# Designing a minibinder for a HEAT repeat protein from Thiomonas

The binder covers a mostly helical surface of its target, a HEAT repeat domain-containing protein from Thiomonas. Hydrophobic and charged side chains mingle across these helices, and the site extends onto loops and a short strand near the target's N terminus.

Target sequence: MGERSAFQYCTWCFAEIPLDAQVCPDCGTNLDDYARHTPYPDRLIHALHHPLSETRMGAIIALGKQADPHTIGALADCALEHDGDVIEGLEILHSLAEMPAGDPLLKAALQRLAEQHPAHAVRTREQSLLQTHRQTDRAD

Starting minibinder, 77 residues: NRQLEEIFRRLMRFIYENFDYDPEKLAELIRKLFSIADDKFKEKYGVELFENPELSEEEFEEFLEETIEEFLEEINN

Modelled complex:
Amino acid sequence: MGERSAFQYCTWCFAEIPLDAQVCPDCGTNLDDYARHTPYPDRLIHALHHPLSETRMGAIIALGKQADPHTIGALADCALEHDGDVIEGLEILHSLAEMPAGDPLLKAALQRLAEQHPAHAVRTREQSLLQTHRQTDRAD
Amino acid sequence: NRQLEEIFRRLMRFIYENFDYDPEKLAELIRKLFSIADDKFKEKYGVELFENPELSEEEFEEFLEETIEEFLEEINN
């Protein structure tokens, strides 16, 4: 009967809320005000915590397109927070590959993932990226 | 918000239903498909996809069909 979702997620606290809600009954966030007043990059970073893997995937890809090195830590955290999702981990590595070469945050993030991510495919891909990005003279 | 979640769900389902499981290949296909969706949405409606789209039911289905068609053309040429 209700095969489609009967709820939406609050954009701030991710509570399951009514489809027609404009204000989250759990945290009080006005969804329209959040969208209007929160800078787009911050909304993307926050969406890395979304309960649905497909929504996180959209945020991961959008963050890679922005290539802002300040988001490197958040992407690495996301990969380790959802470390059972191999495809998500690989997508995060694709987004990290868009970051400025030679950035010390990028090198640290790739090393952290190589040491801590449980999936062999992710660790192997990470080490290939470290070899490709170790030169500091690459331009953005 | 609900439309954004449904767009990503539909695109992911399309990928998983039409391509063999190979995590590295699937990640590349997902990136390509989602990038096409984002670019097409911005071109057609003037805002980023993550800026919380509100499309009619007809616009929603048309957007998905056009996105998938463009994706298939790109990977088959």
């Amino acid at each position: 009967m209700g095969e489609r979702s009967a709820f939406q997620y609050c954009t701030w606290c991710f509570a399951e809320i009514p489809l027609d809600a404009q204000v989250c009954p759990d945290c009080g966030t006005n969804l329209d005000d959040y969208a209007r007043h929160t800078p787009y990059p911050d909304r993307l970073i926050h969406a890395l915590h979304h309960p649905l893997s497909e929504t996180r995937m959209g945020a991961i890809i959008a963050l890679g397109k922005q290539a802002d090195p300040h988001t490197i830590g958040a992407l690495a955290d996301c990969a380790l927070e959802h470390d059972g999702d191999v495809i998500e981990g690989l997508e995060i590595l694709h987004s990290l590959a868009e970051m400025p070469a030679g950035d010390p945050l990028l090198k640290a993030a790739l090393q952290r993932l190589a040491e801590q991510h449980p999936a062999h495919a992710v660790r192997t891909r990470e080490q290939s990226l470290l070899q490709t990005h170790r030169q500091t003279d690459r331009a953005d | 918000n609900r439309q954004l979640e449904e767009i990503f769900r539909r695109l992911m389902r399309f990928i998983y239903e039409n391509f063999d499981y190979d995590p590295e290949k699937l990640a590349e296909l997902i990136r390509k498909l989602f990038s096409i969706a984002d670019d097409k949405f911005k071109e057609k409606y003037g805002v980023e996809l993550f800026e919380n789209p509100e499309l009619s039911e007809e616009e929603f289905e048309e957007f998905l069909e056009e996105t998938i068609e463009e994706f298939l053309e790109e990977i088959n040429n």

All structures and binding effects described here are predicted by computation, not measured at the bench. Each step makes one mutation in the binder and compares it with the parent sequence, the best design up to that point.

## 1. Position 50, glutamine

Changing F to Q at position 50 gives a design that scores far below the parent sequence. From a binder loop, F50 rests against target Y40, L44, T55, G58 and A59, while its backbone hydrogen-bonds to target R43. Glutamine keeps only Y40 and L44 of these contacts and adds a hydrogen bond to the G58 backbone. Binder E24 also leaves target L90. The new bond is probably poor compensation for removing a ring from a largely nonpolar pocket.

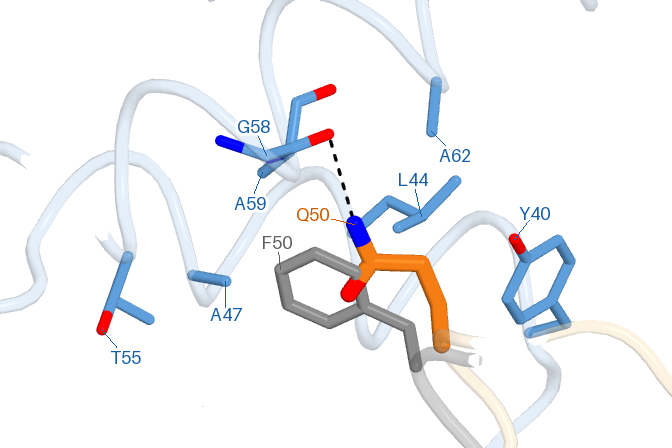
F to Q at position 50 near target Y40, L44 and G58, with the old side chain gray, the new one orange and target residues blue. The close-ups each come from a single predicted structure, whose polar contacts are dashed; the text follows the consensus of the predictions, so the two can differ.

## 2. Position 8, valine

With F to V at position 8, computed binding goes down sharply. F8, in the binder's first helix, lies against target E54 and G58. Glycine has no side chain, so it leaves room on a helix that a broad ring can cover. Valine may be too short for this, although the variant has no reliable placement to inspect.

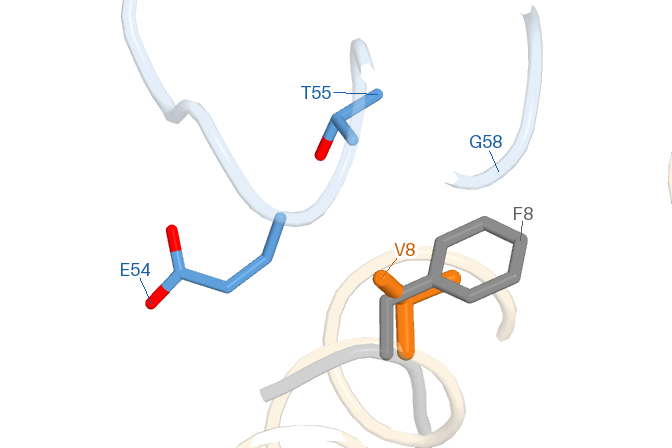
F to V at position 8, beside target E54, T55 and G58.

## 3. Position 51, aspartate

The mutation E to D at position 51 is far superior by the score and enters the parent sequence. Either acid in this loop touches target Y40 and forms a salt bridge with target R43. Next door, the backbone of binder F50 gains a hydrogen bond to Y40, while binder R31 loses one to the backbone of target E91. Aspartate is one methylene shorter, so keeping the salt bridge may draw the loop closer to the target.

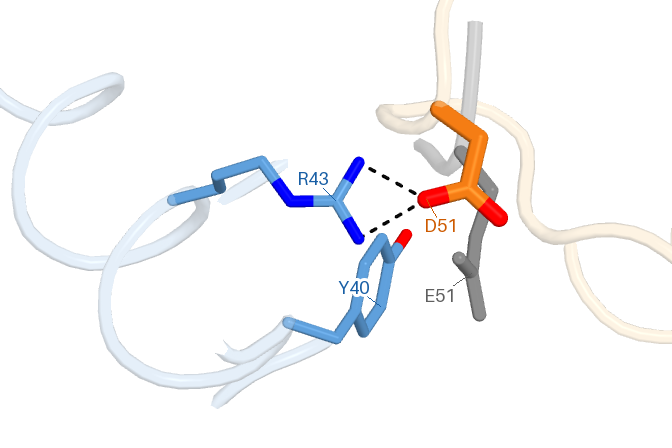
E to D at position 51, with target Y40 and R43.

## 4. Position 50, methionine

F to M at position 50 is predicted to destabilize the complex greatly. Methionine still meets target Y40, L44, G58 and A59, but misses A47 and T55, which the parent's ring reaches. The backbone hydrogen bonds to target Y40 and R43 also go, as do contacts made by binder R2, F8 and M12. Hydrophobicity alone seems insufficient: a flexible chain does not reproduce a flat, rigid ring.

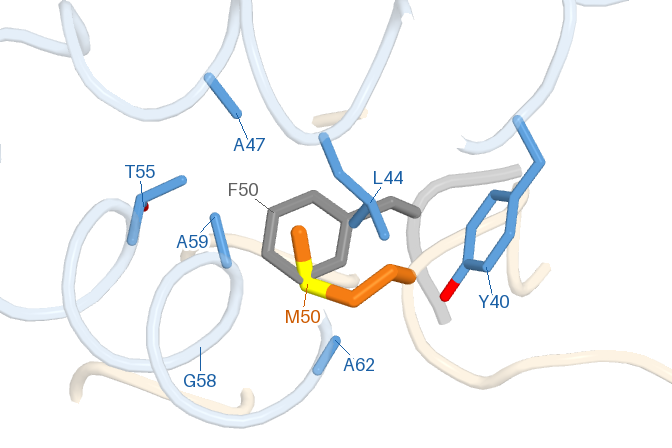
F to M at position 50, among target Y40, L44, A47, T55 and A59.

## 5. Position 5, lysine

Switching E to K at position 5 leaves the design far inferior by the score. Binder E5, in the first helix, sits against target Y9, H50 and L52 and hydrogen-bonds to H50. Lysine reverses the charge and cannot accept a hydrogen bond, which may explain the loss. How this variant would sit on the target is uncertain.

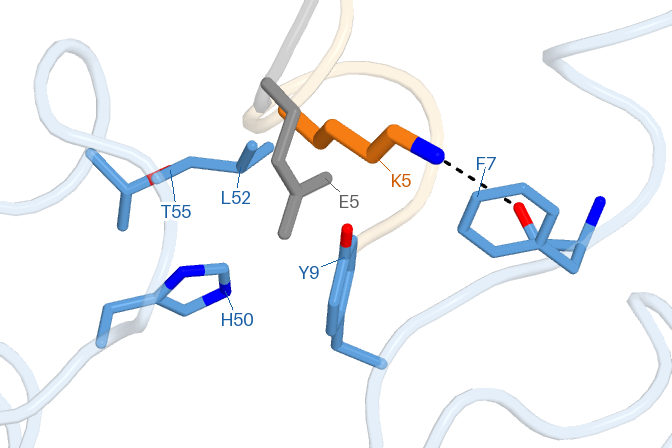
E to K at position 5, near target Y9, H50 and L52.

## 6. Position 38, tryptophan

Computed binding goes down with D to W at position 38. In the binder's second helix, D38 forms a salt bridge with target K65, which tryptophan trades for contact with target G58 and A62. Binder R2 loses target S5, binder R31 loses target I61, and binder F50 loses its backbone bond to target Y40. Besides removing a charge pair, the large ring may crowd the area around F50.

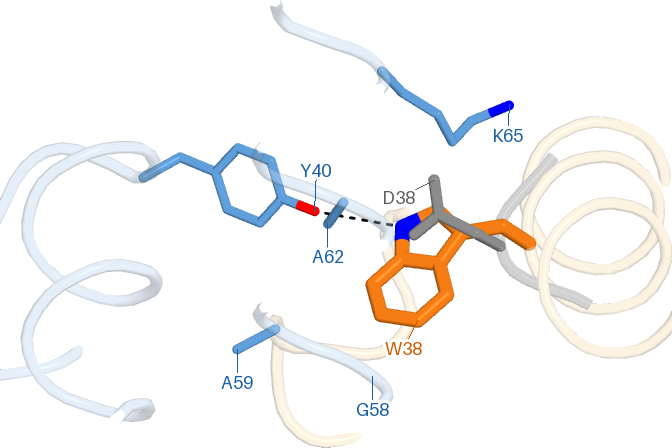
D to W at position 38, with target G58, A62 and K65.

## 7. Position 2, asparagine

R to N at position 2 scores above the parent sequence and is carried forward alongside D51. In the binder's N-terminal loop, arginine simply leans on target S5. Asparagine hydrogen-bonds to the backbone of target S5 and F7 and touches target Q8 and L19. A short amide can both donate and accept hydrogen bonds, which likely suits this stretch of accessible main chain.

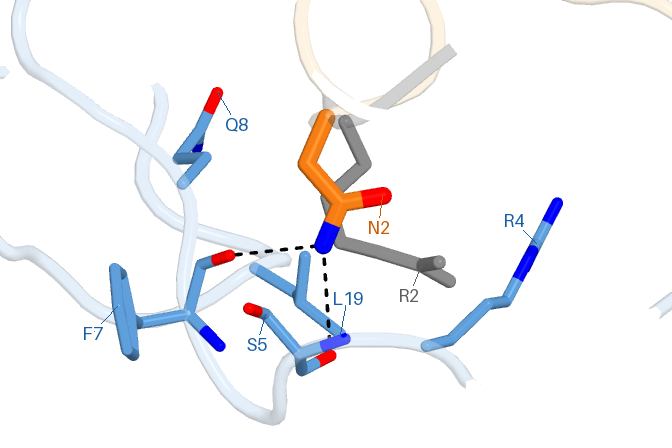
R to N at position 2, beside target S5, F7, Q8 and L19.

## 8. Position 48, aspartate

After E to D at position 48, computed binding is essentially unchanged, and the parent sequence keeps E48. Both versions of this loop residue touch target Y40. Unlike position 51, it makes no salt bridge to the target, perhaps explaining why its length matters less.

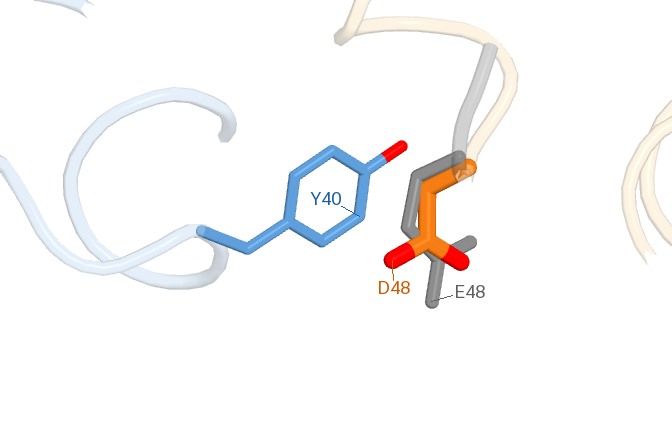
E to D at position 48, next to target Y40.

## 9. Position 8, lysine

The variant with F to K at position 8 scores far below the parent sequence. The ring covers target E54, T55 and G58, whereas lysine retains only E54. Binder R9 gains a salt bridge to E54 and binder E24 meets target L90, but binder N2 and M12 lose contacts. Taken with the valine result, this suggests that the site needs a broad nonpolar face.

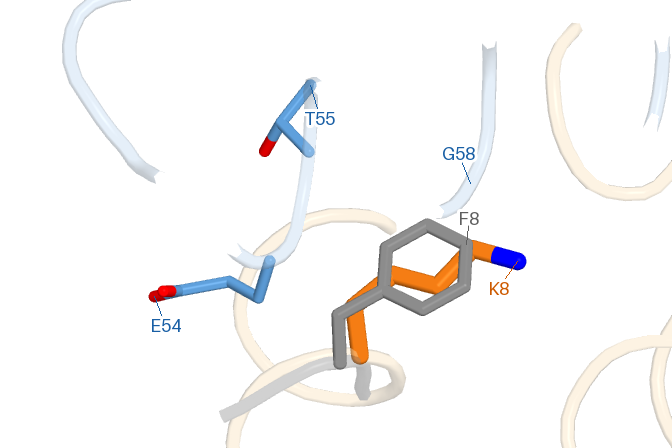
F to K at position 8, against target E54, T55 and G58.

## 10. Position 1, serine

N to S at position 1 scores about level with the parent sequence and is not retained. Both residues hydrogen-bond to target Q8 through their own backbone, so this contact does not require the asparagine side chain.

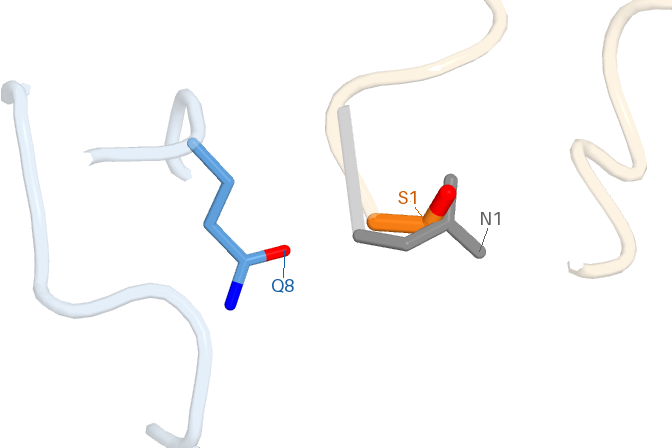
N to S at position 1, with target Q8.

## 11. Position 35, tryptophan

Mutating S to W at position 35 makes little difference to computed binding, so S35 stays. Either residue, on the second helix, only grazes target I61 and K65. Binder P23, E24 and I30 gain contacts, while binder R31 and F50 each lose a hydrogen bond. The added bulk appears to find little to grip.

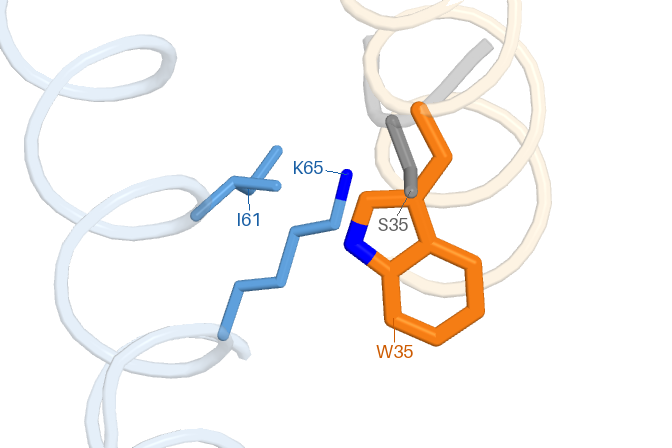
S to W at position 35, near target I61 and K65.

## 12. Position 12, lysine

M to K at position 12 is predicted to leave the complex about as stable as before, and is not adopted. Like methionine, lysine reaches from the first helix to target E54 and M57, and it adds a salt bridge to E54. Binder I30, R31 and F34 also gain contacts. The cost of stripping water from the charges may cancel the benefit.

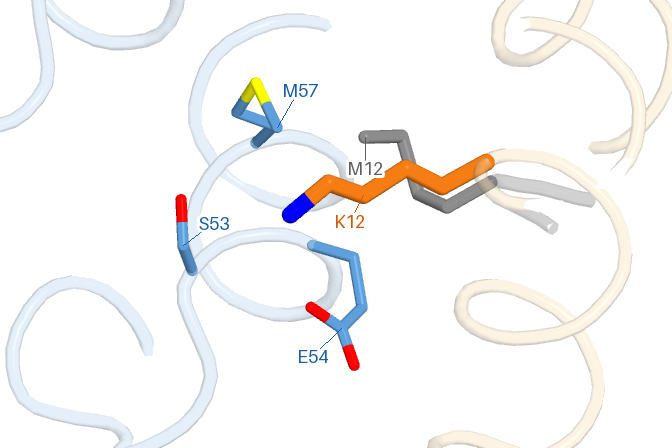
M to K at position 12, beside target E54 and M57.

## 13. Position 34, tryptophan

By the score, F to W at position 34 is roughly neutral, and F34 remains. This second-helix ring lies on target M57, G58 and I61. Tryptophan gives up G58 but hydrogen-bonds to the backbone of target E54. Binder L4 and I30 gain contacts as M12 and Y16 lose them, so the larger aromatic seems an even trade.

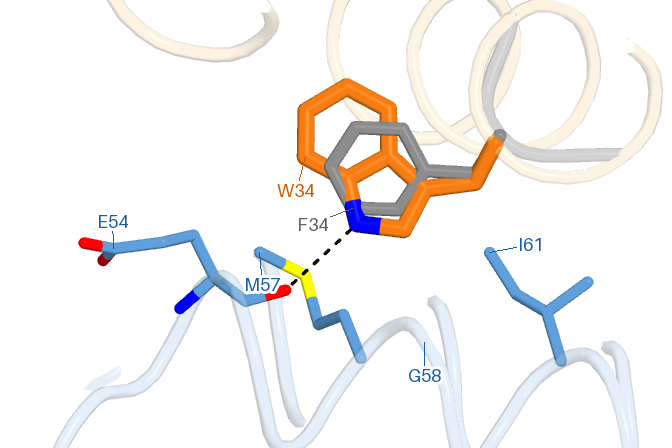
F to W at position 34, with target E54, M57, G58 and I61.

## 14. Position 31, proline

R to P at position 31 is inferior by the score. Arginine touches target I61 and H94, forms a salt bridge with target E91 and hydrogen-bonds to target S95. Proline contacts I61, E91 and H94 but makes neither polar interaction, and gains at binder I30 and S35 do not make up the difference. Lacking a backbone NH, proline may also strain the second helix.

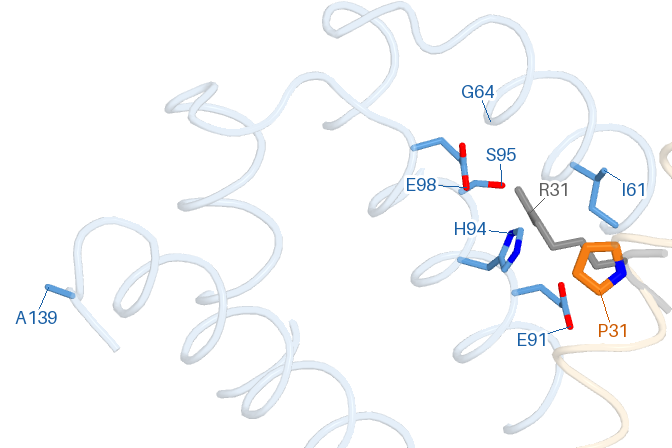
R to P at position 31, among target I61, E91, H94 and S95.

## 15. Position 50, leucine

Computed binding goes down steeply with F to L at position 50. Leucine reaches only target Y40 and L44, losing A47, T55, G58, A59 and the backbone hydrogen bonds. Salt bridges appear from binder R9 to target E54 and from binder E57 to target R4, but they apparently cannot compensate for an underfilled pocket.

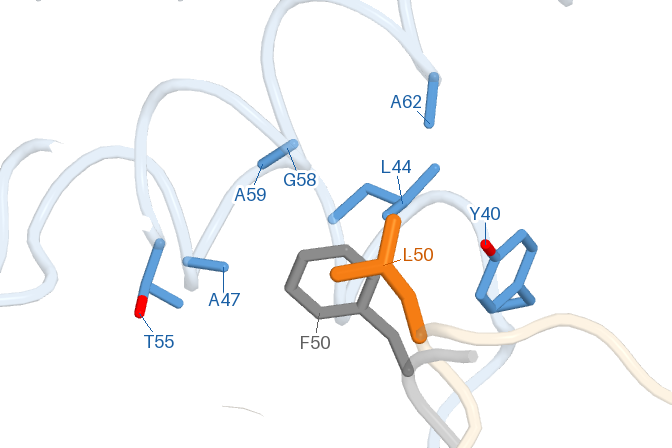
F to L at position 50, near target Y40, L44, T55 and G58.

## 16. Position 1, leucine

The mutation N to L at position 1 is predicted to destabilize the complex. The backbone bond to target Q8 disappears, and leucine merely brushes target R4 and L19. Although binder R9 and R31 gain contacts, binder N2 loses its hydrogen bonds and its contact with L19. Since serine is tolerated here, a bulkier nonpolar residue probably shifts the whole terminus.

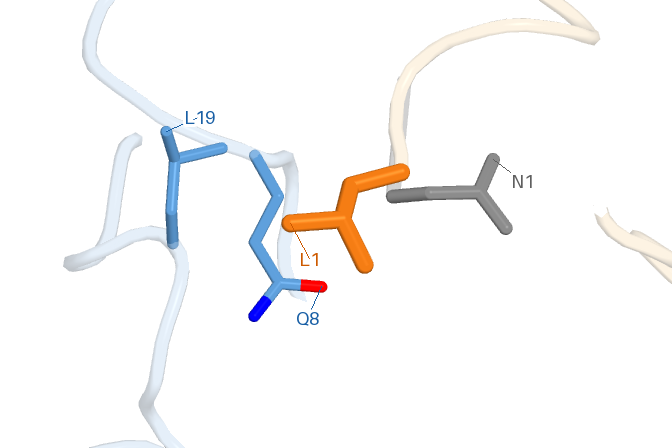
N to L at position 1, with target Q8 and L19.

## 17. Position 16, alanine

With Y to A at position 16, the design roughly ties the parent sequence, which keeps Y16. Tyrosine, in the first helix, touches target I87, while alanine has no lasting contact. That interaction seems to contribute little, so an aromatic at the interface is not necessarily an anchor.

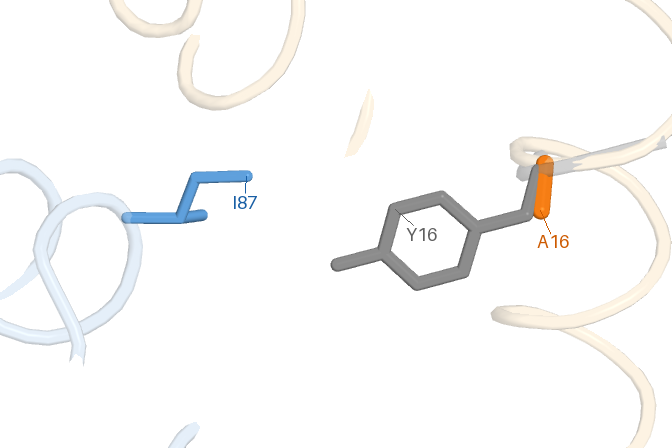
Y to A at position 16, next to target I87.

## 18. Position 50, glutamate

F to E at position 50 is far inferior by the score. The parent's ring fills the space lined by target Y40, L44, A47, T55, G58 and A59. The variant cannot be placed with confidence, but burying a carboxylate among these uncharged residues would likely be costly.

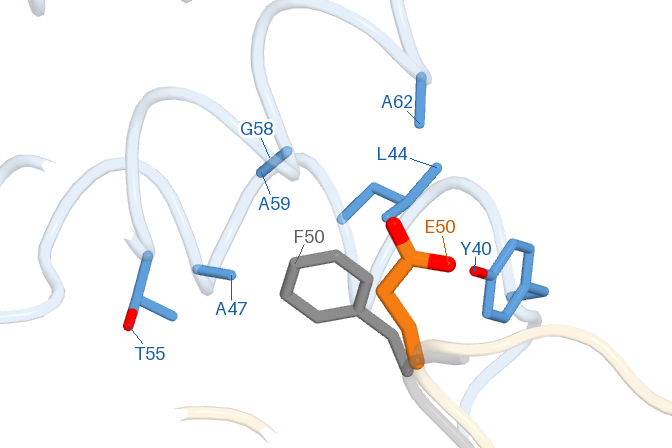
F to E at position 50, overlaid on the parent's pose, with target Y40, L44, A47 and A59.

## 19. Position 21, arginine

Computed binding holds about steady with Y to R at position 21, and the mutation is left out. This loop tyrosine only skims target I87, and arginine finds no consistent partner. A new backbone hydrogen bond from binder S35 to target K65 brings no evident benefit.

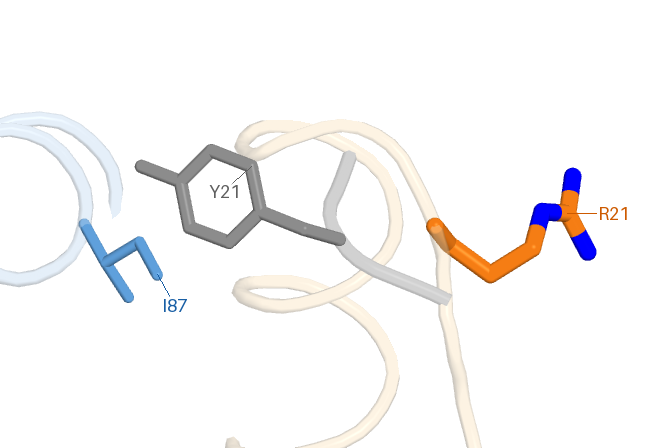
Y to R at position 21, near target I87.

## The resulting design

The best design comes from step 7 and combines E to D at position 51 with R to N at position 2. It scores far above the starting sequence, and its interface is predicted with confidence.

Final sequence: NNQLEEIFRRLMRFIYENFDYDPEKLAELIRKLFSIADDKFKEKYGVELFDNPELSEEEFEEFLEETIEEFLEEINN

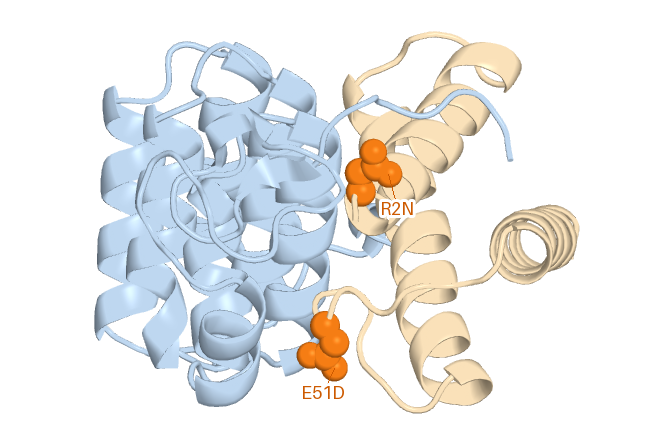
The final complex, with the target pale blue, the binder pale orange and the changed side chains, N2 and D51, as orange spheres.

## What this target wants from a binder

The predictions favor phenylalanine anchors at binder positions 50 and 8. F50 fills the pocket between target Y40, L44, A47, T55, G58 and A59, and F8 covers the adjoining surface at E54, T55 and G58. Every replacement tried, whether aliphatic, polar or charged, greatly lowers computed binding; other aromatics are untested there.

Around these anchors, the predictions favor well-placed polar groups on the binder: aspartate at 51 for target R43, asparagine at 2 for the target's N-terminal backbone, glutamate at 5 for target H50, arginine at 31 for target E91 and S95, and aspartate at 38 for target K65. Position 1 accepts either small polar residue tried, and position 34 either aromatic. Positions 12, 16, 21, 35 and 48 each tolerate the one alternative tested.

The changes to avoid, by these predictions, are removing either anchor ring, reversing the charge at 5, placing proline at 31, and putting bulky hydrophobic residues at 1 or 38.